The binder, an antibody Fv, covers a surface of strands and adjoining loops on a DUF3438 family protein from Gammaproteobacteria. Nothing here is assayed: all structures and effects on binding are a model's predictions.

Target sequence: MAIPLTVGQERIVFVDRNVRVGVPRDLQGKLRVQSTGGALYLLANEPIPPARLRLQDATNGEQMLIDIAATEAAADQQPREPVRIVAGEPVAPHYGQPREAQPS

Starting design: VH: QVQLVQSGAEVKKPGASVKVSCKASGYTFTNYPINWVRQAPRQGLEWMGMILPHGGLTRYAQKFKDRVTMTRDTSTSTVYMELSSLRSEDTAVYYCARGLRVFETGKLRSYWGQGTLVTVSS VL: DIVMTQTPLSLSVTPGQPASISCRSSESLVDTNGETYLYWYLHKPGQPPQLLIYLVSNRASGVPDRFSGSGSGTDFTLKISRVEAEDVGVYYCMQMLQAPLTFGGGTKVEIK

H: and L: mark the binder's heavy and light chains, and unprefixed residues belong to the target. Numbering is sequential along each chain. Each trial alters the template, the best design so far, and is compared with it.

What does L:Q98F do in CDR-L3?

Result: Predicted affinity rises, and the change enters the template. The glutamine rests against Asn18 alone, whereas the ring also reaches Arg20 and Ala58, probably burying more surface. Nearby, L:Leu97 gains a backbone hydrogen bond with Gly37, while L:Tyr37 leaves Gln34.

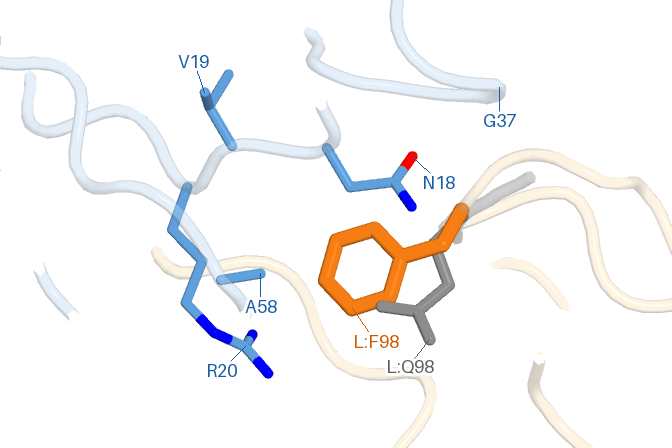
L:Q98F near Asn18, Arg20 and Ala58, with the old side chain gray, the new one orange and target residues blue. Each close-up shows one of several predicted models, with close polar atoms joined by dashes; the description keeps to bonds found in a majority of the models.

How does H:L57F fare in CDR-H2?

Result: It is disfavored by the calculation, so the template keeps leucine. Both side chains lie against Phe14 and Arg84. The larger ring finds no new partner, but the contacts do not explain the decline.

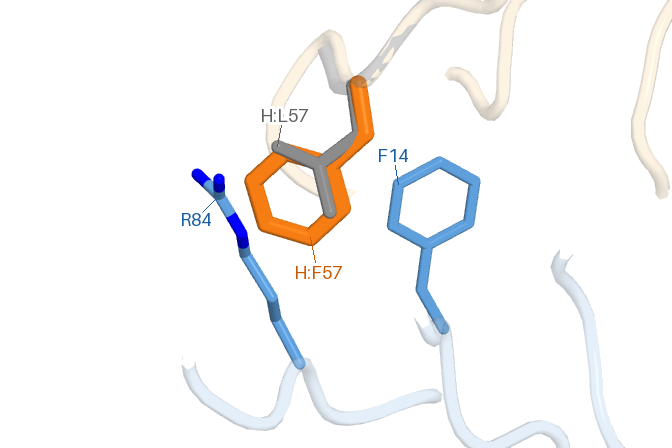
H:L57F beside Phe14 and Arg84, with the old binder overlaid on the new pose.

What if H:H54G accompanies H:L57F?

Result: The pair is predicted to be beneficial, and both changes are kept. Glycine largely gives up the histidine's contacts with Glu81 and Pro82, while H:Phe57 adds Pro82, Val83 and Pro93 to Phe14 and Arg84. Since H:L57F alone is disfavored, glycine makes the difference, perhaps by providing room or flexibility for the ring to settle.

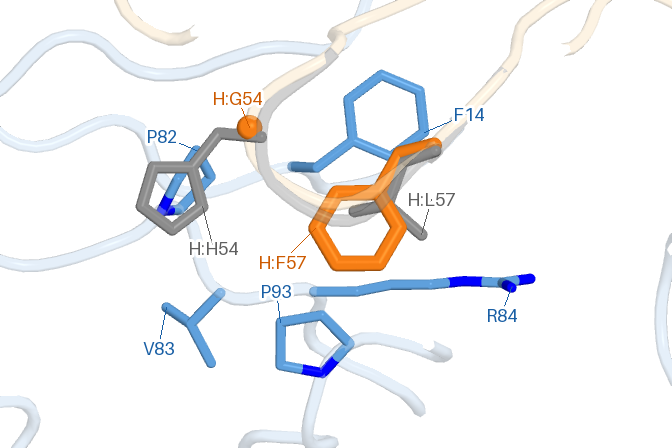
H:H54G and H:L57F, overlaid on the old binder, near Phe14, Pro82, Val83, Arg84 and Pro93.

What follows from L:D31N with L:E35Y in CDR-L1?

Result: Computed binding goes down sharply, and the template stands. Two acids that only graze the target give way to an asparagine hydrogen-bonded to Gln34 and a tyrosine bonded to and resting on Arg32. However, the binder adopts a different pose, so these contacts may come at the expense of the overall fit.

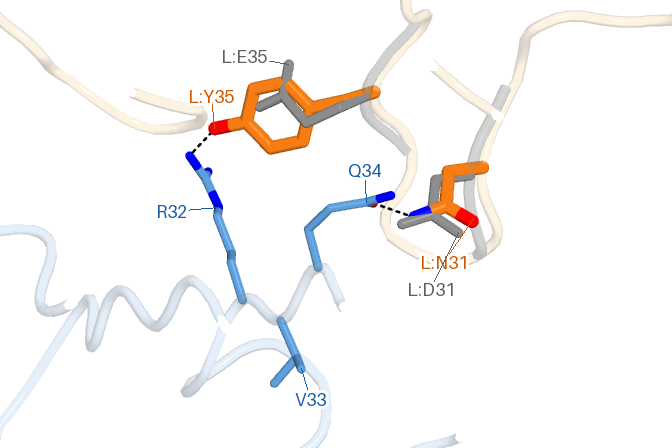
L:D31N and L:E35Y, overlaid on the old binder, near Arg32, Val33 and Gln34.

How does H:G54K combine with H:F103M in CDR-H3?

Result: The combination is expected to hurt and is set aside. Lysine contacts Pro82 and forms a salt bridge with Glu81. Methionine retains most of the phenylalanine's partners but loses Leu42 and Leu43. Either reduced hydrophobic packing or the loss of glycine could outweigh the new charge pair.

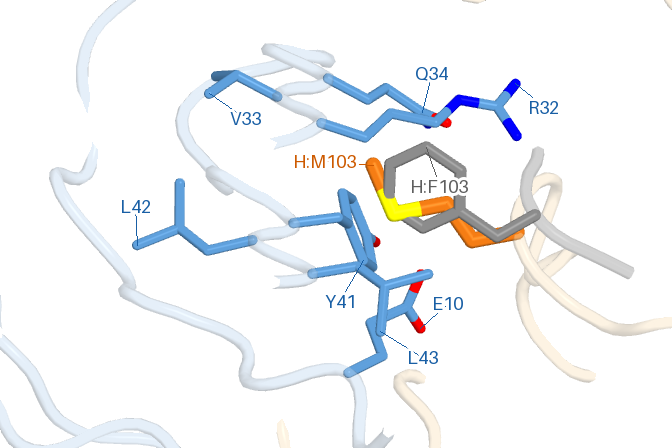
H:F103M among Glu10, Arg32, Gln34, Tyr41, Leu42 and Leu43.

What about H:G54Y with H:G55A?

Result: Predicted affinity falls, and both glycines stay. Tyrosine leans on Glu81 and Pro82, while alanine lacks even the glycine's faint contact with Pro93 and His94. This loop may need backbone shapes that glycine adopts most easily.

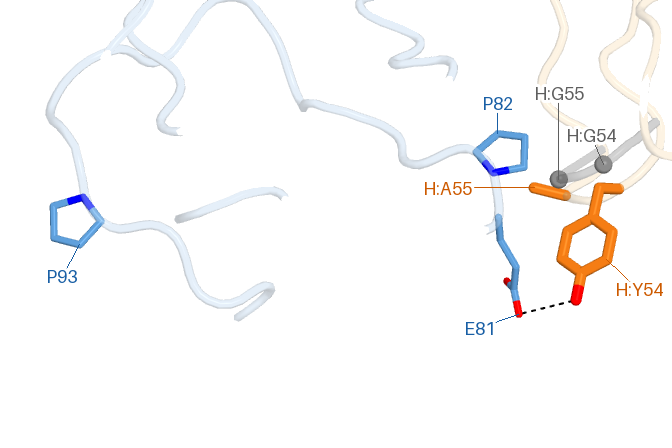
H:G54Y and H:G55A near Glu81, Pro82 and Pro93.

What happens with H:G54V plus L:A99N in CDR-L3?

Result: They are predicted to be strongly deleterious, and neither is kept. Valine meets Pro82, and asparagine preserves the alanine's contacts with Asn18 and Gly37 while adding a hydrogen bond to the Gly37 backbone. Yet H:Phe57 loses Val83 and H:Arg59 loses Arg17, suggesting that CDR-H2 is disturbed.

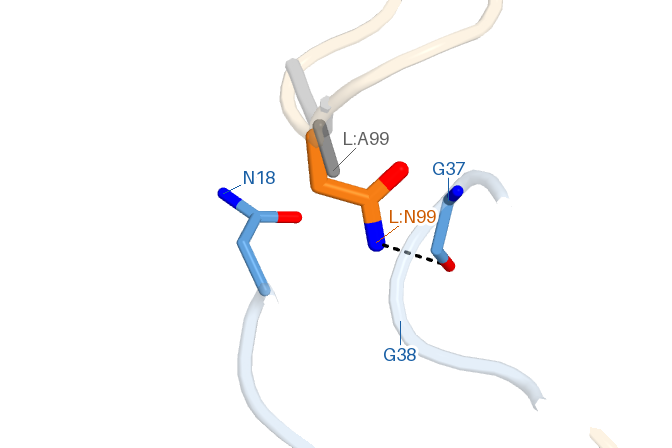
L:A99N beside Asn18, Gly37 and Gly38.

How do H:V102A and L:L101F, one in each CDR3, perform?

Result: Computed binding goes up, and both join the template. Alanine keeps the valine's contact with Gln34, adding Tyr41 and a backbone hydrogen bond to Glu10. The phenylalanine covers Thr36 and Gly37, where leucine has no stable contact. These gains seem to outweigh the loss of contacts from H:Met50 to Phe14 and L:Met96 to Thr36, though neither change can be credited alone.

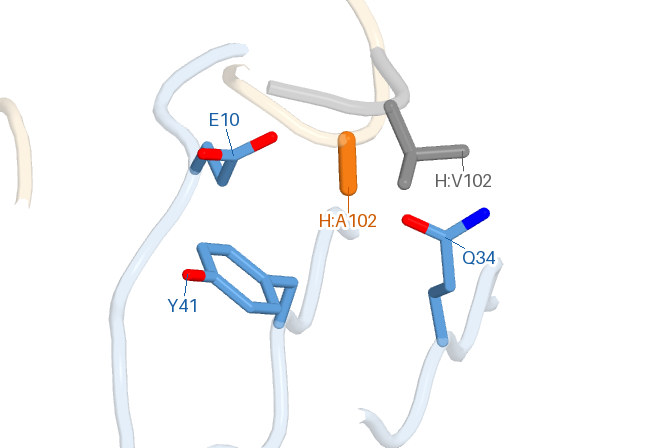
H:V102A with Glu10, Gln34 and Tyr41.

What is the effect of L:N33D with L:E35Y?

Result: It is predicted to be neutral, leaving the template unchanged. Aspartate drops the asparagine's hydrogen bond to the Val33 backbone, while tyrosine settles against Gln34, which glutamate only brushes. Loss and gain may cancel.

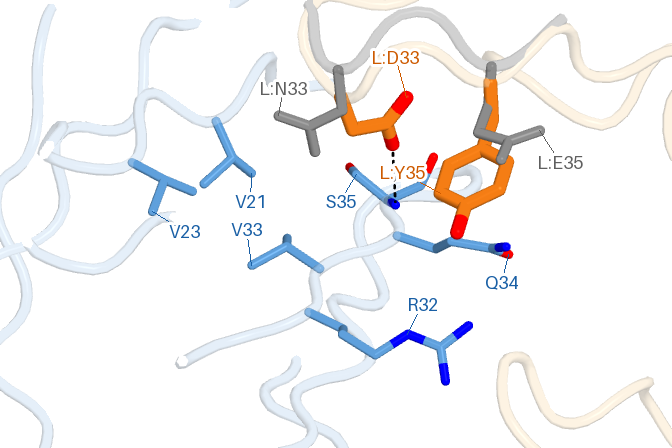
L:N33D and L:E35Y near Val33, Gln34 and Ser35.

Where does L:T32S in CDR-L1 lead?

Result: Predicted affinity holds about level, and threonine stays. It lies against Arg20 and hydrogen-bonds to the Val21 backbone, whereas serine hardly reaches either. Those contacts apparently contribute little.

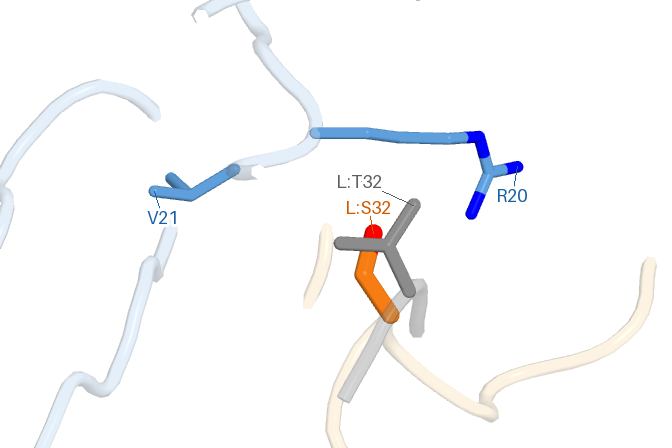
L:T32S beside Arg20 and Val21.

What comes of H:F57Q together with L:A99Q?

Result: The calculation strongly disfavors the pair, which is dropped. In the template, H:Phe57 sits on Phe14, Val83 and Arg84, and the L:Ala99 backbone bonds to Asn18. The variant cannot be placed reliably, so its contacts are unknown. Lost hydrophobic packing and crowding in CDR-L3 are both possible causes.

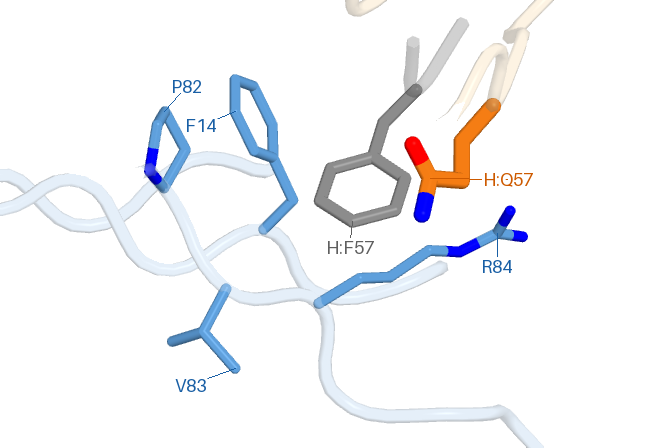
H:F57Q with Phe14, Pro82, Val83 and Arg84.

How does the template respond to H:F57L with L:F101W?

Result: Computed binding goes down, so both phenylalanines remain. Leucine keeps the ring's partners and adds Pro82, while tryptophan holds Thr36 but loses Gly37. The indole may fit this loop less well, or leucine may fill its site less fully.

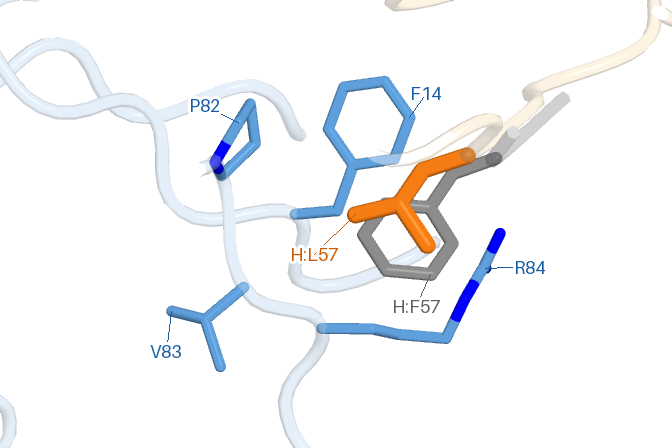
H:F57L near Phe14, Pro82, Val83 and Arg84.

What does L:F98K do?

Result: Predicted affinity falls steeply, and the template is retained. Lysine makes no lasting contact in place of the ring's packing on Asn18, Arg20 and Ala58, and Arg20 may repel its positive charge. The pose also shifts, taking H:Leu52 off Ile12 and H:Phe57 off Phe14 and Val83.

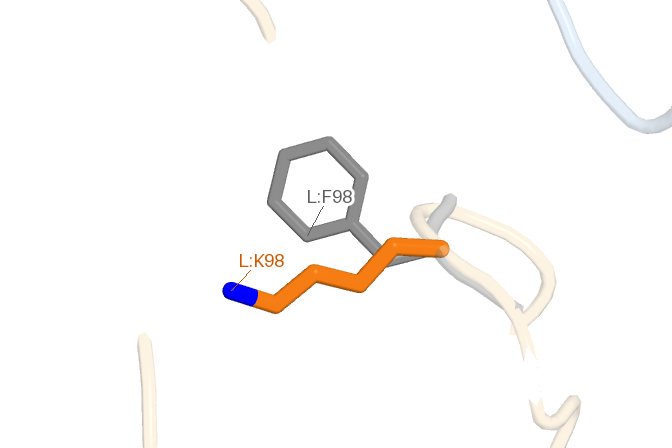
L:F98K with the old binder overlaid on the new pose and no target residue close enough to draw.

What happens when H:L52I in CDR-H2 is paired with L:N33D?

Result: The pair is expected to help, and both are carried forward. Isoleucine keeps Ile12 and Phe14 and adds Pro82. Aspartate again gives up the bond to Val33, and H:Ala102 loses its bond to Glu10. Isoleucine's branching may suit the hydrophobic patch, but neither change is tested alone.

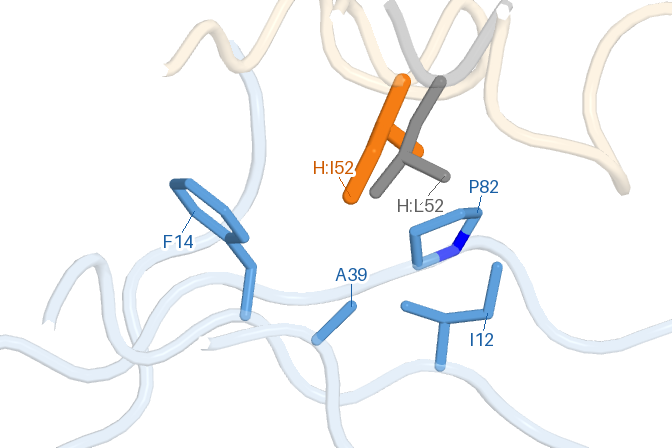
H:L52I among Ile12, Phe14, Ala39 and Pro82.

What if H:A102V and L:F98Q restore two starting residues?

Result: This is predicted to be strongly deleterious and is not adopted. Valine keeps Gln34 and Tyr41 and regains the backbone bond to Glu10, but glutamine loses the ring's hold on Asn18, Arg20 and Ala58. L:Val30 also loses its bond to Arg20. The earlier single changes at L:98 point to the missing ring as a likely cause.

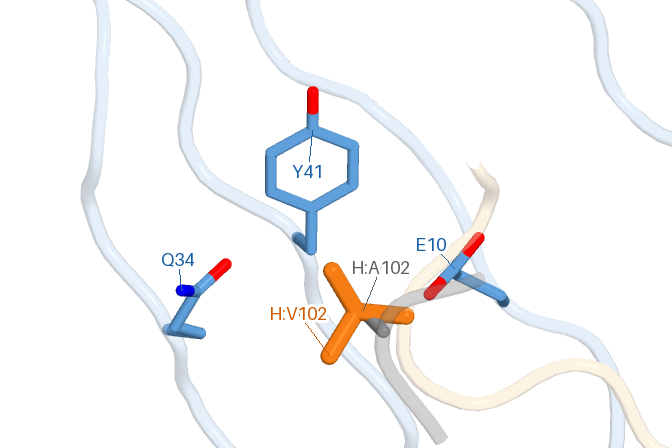
H:A102V beside Glu10, Gln34 and Tyr41.

The best design carries H:L52I, H:H54G, H:L57F, H:V102A, L:N33D, L:Q98F and L:L101F. The calculation strongly favors it over the start and models its interface with confidence.

Final design: VH: QVQLVQSGAEVKKPGASVKVSCKASGYTFTNYPINWVRQAPRQGLEWMGMIIPGGGFTRYAQKFKDRVTMTRDTSTSTVYMELSSLRSEDTAVYYCARGLRAFETGKLRSYWGQGTLVTVSS VL: DIVMTQTPLSLSVTPGQPASISCRSSESLVDTDGETYLYWYLHKPGQPPQLLIYLVSNRASGVPDRFSGSGSGTDFTLKISRVEAEDVGVYYCMQMLFAPFTFGGGTKVEIK

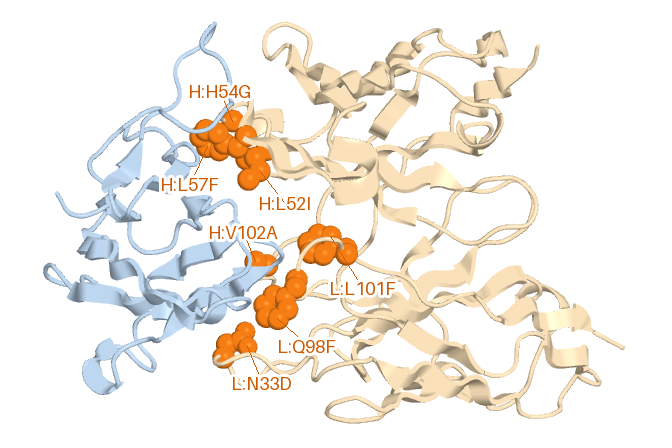
The final complex, with the target pale blue, the binder pale orange and side chains that differ from the start as orange spheres.

Against this target, the predictions favor aromatic packing at several sites. The clearest case is L:Phe98 on Asn18, Arg20 and Ala58. Paired changes also support H:Phe103 reaching Tyr41, Leu42 and Leu43, a small H:Ala102 beside it, and L:Phe101 over Thr36 and Gly37. The patch around Ile12, Phe14 and Pro82 suits hydrophobic H:Ile52 and H:Phe57, with that ring favored when H:54 is glycine. Polar support comes from H:Arg59 pairing with Asp16, L:Asp31 with Arg20, and the backbone of the small L:Ala99 with Asn18, whereas the hydrogen bonds from L:32 and L:33 appear dispensable.

The predictions disfavor lysine or glutamine at L:98, and the tested combinations that put a side chain back at H:54, enlarge L:Ala99, or replace L:Asp31 or an interface phenylalanine. They favor keeping the rings seated and the pose intact over simply adding hydrogen bonds or salt bridges.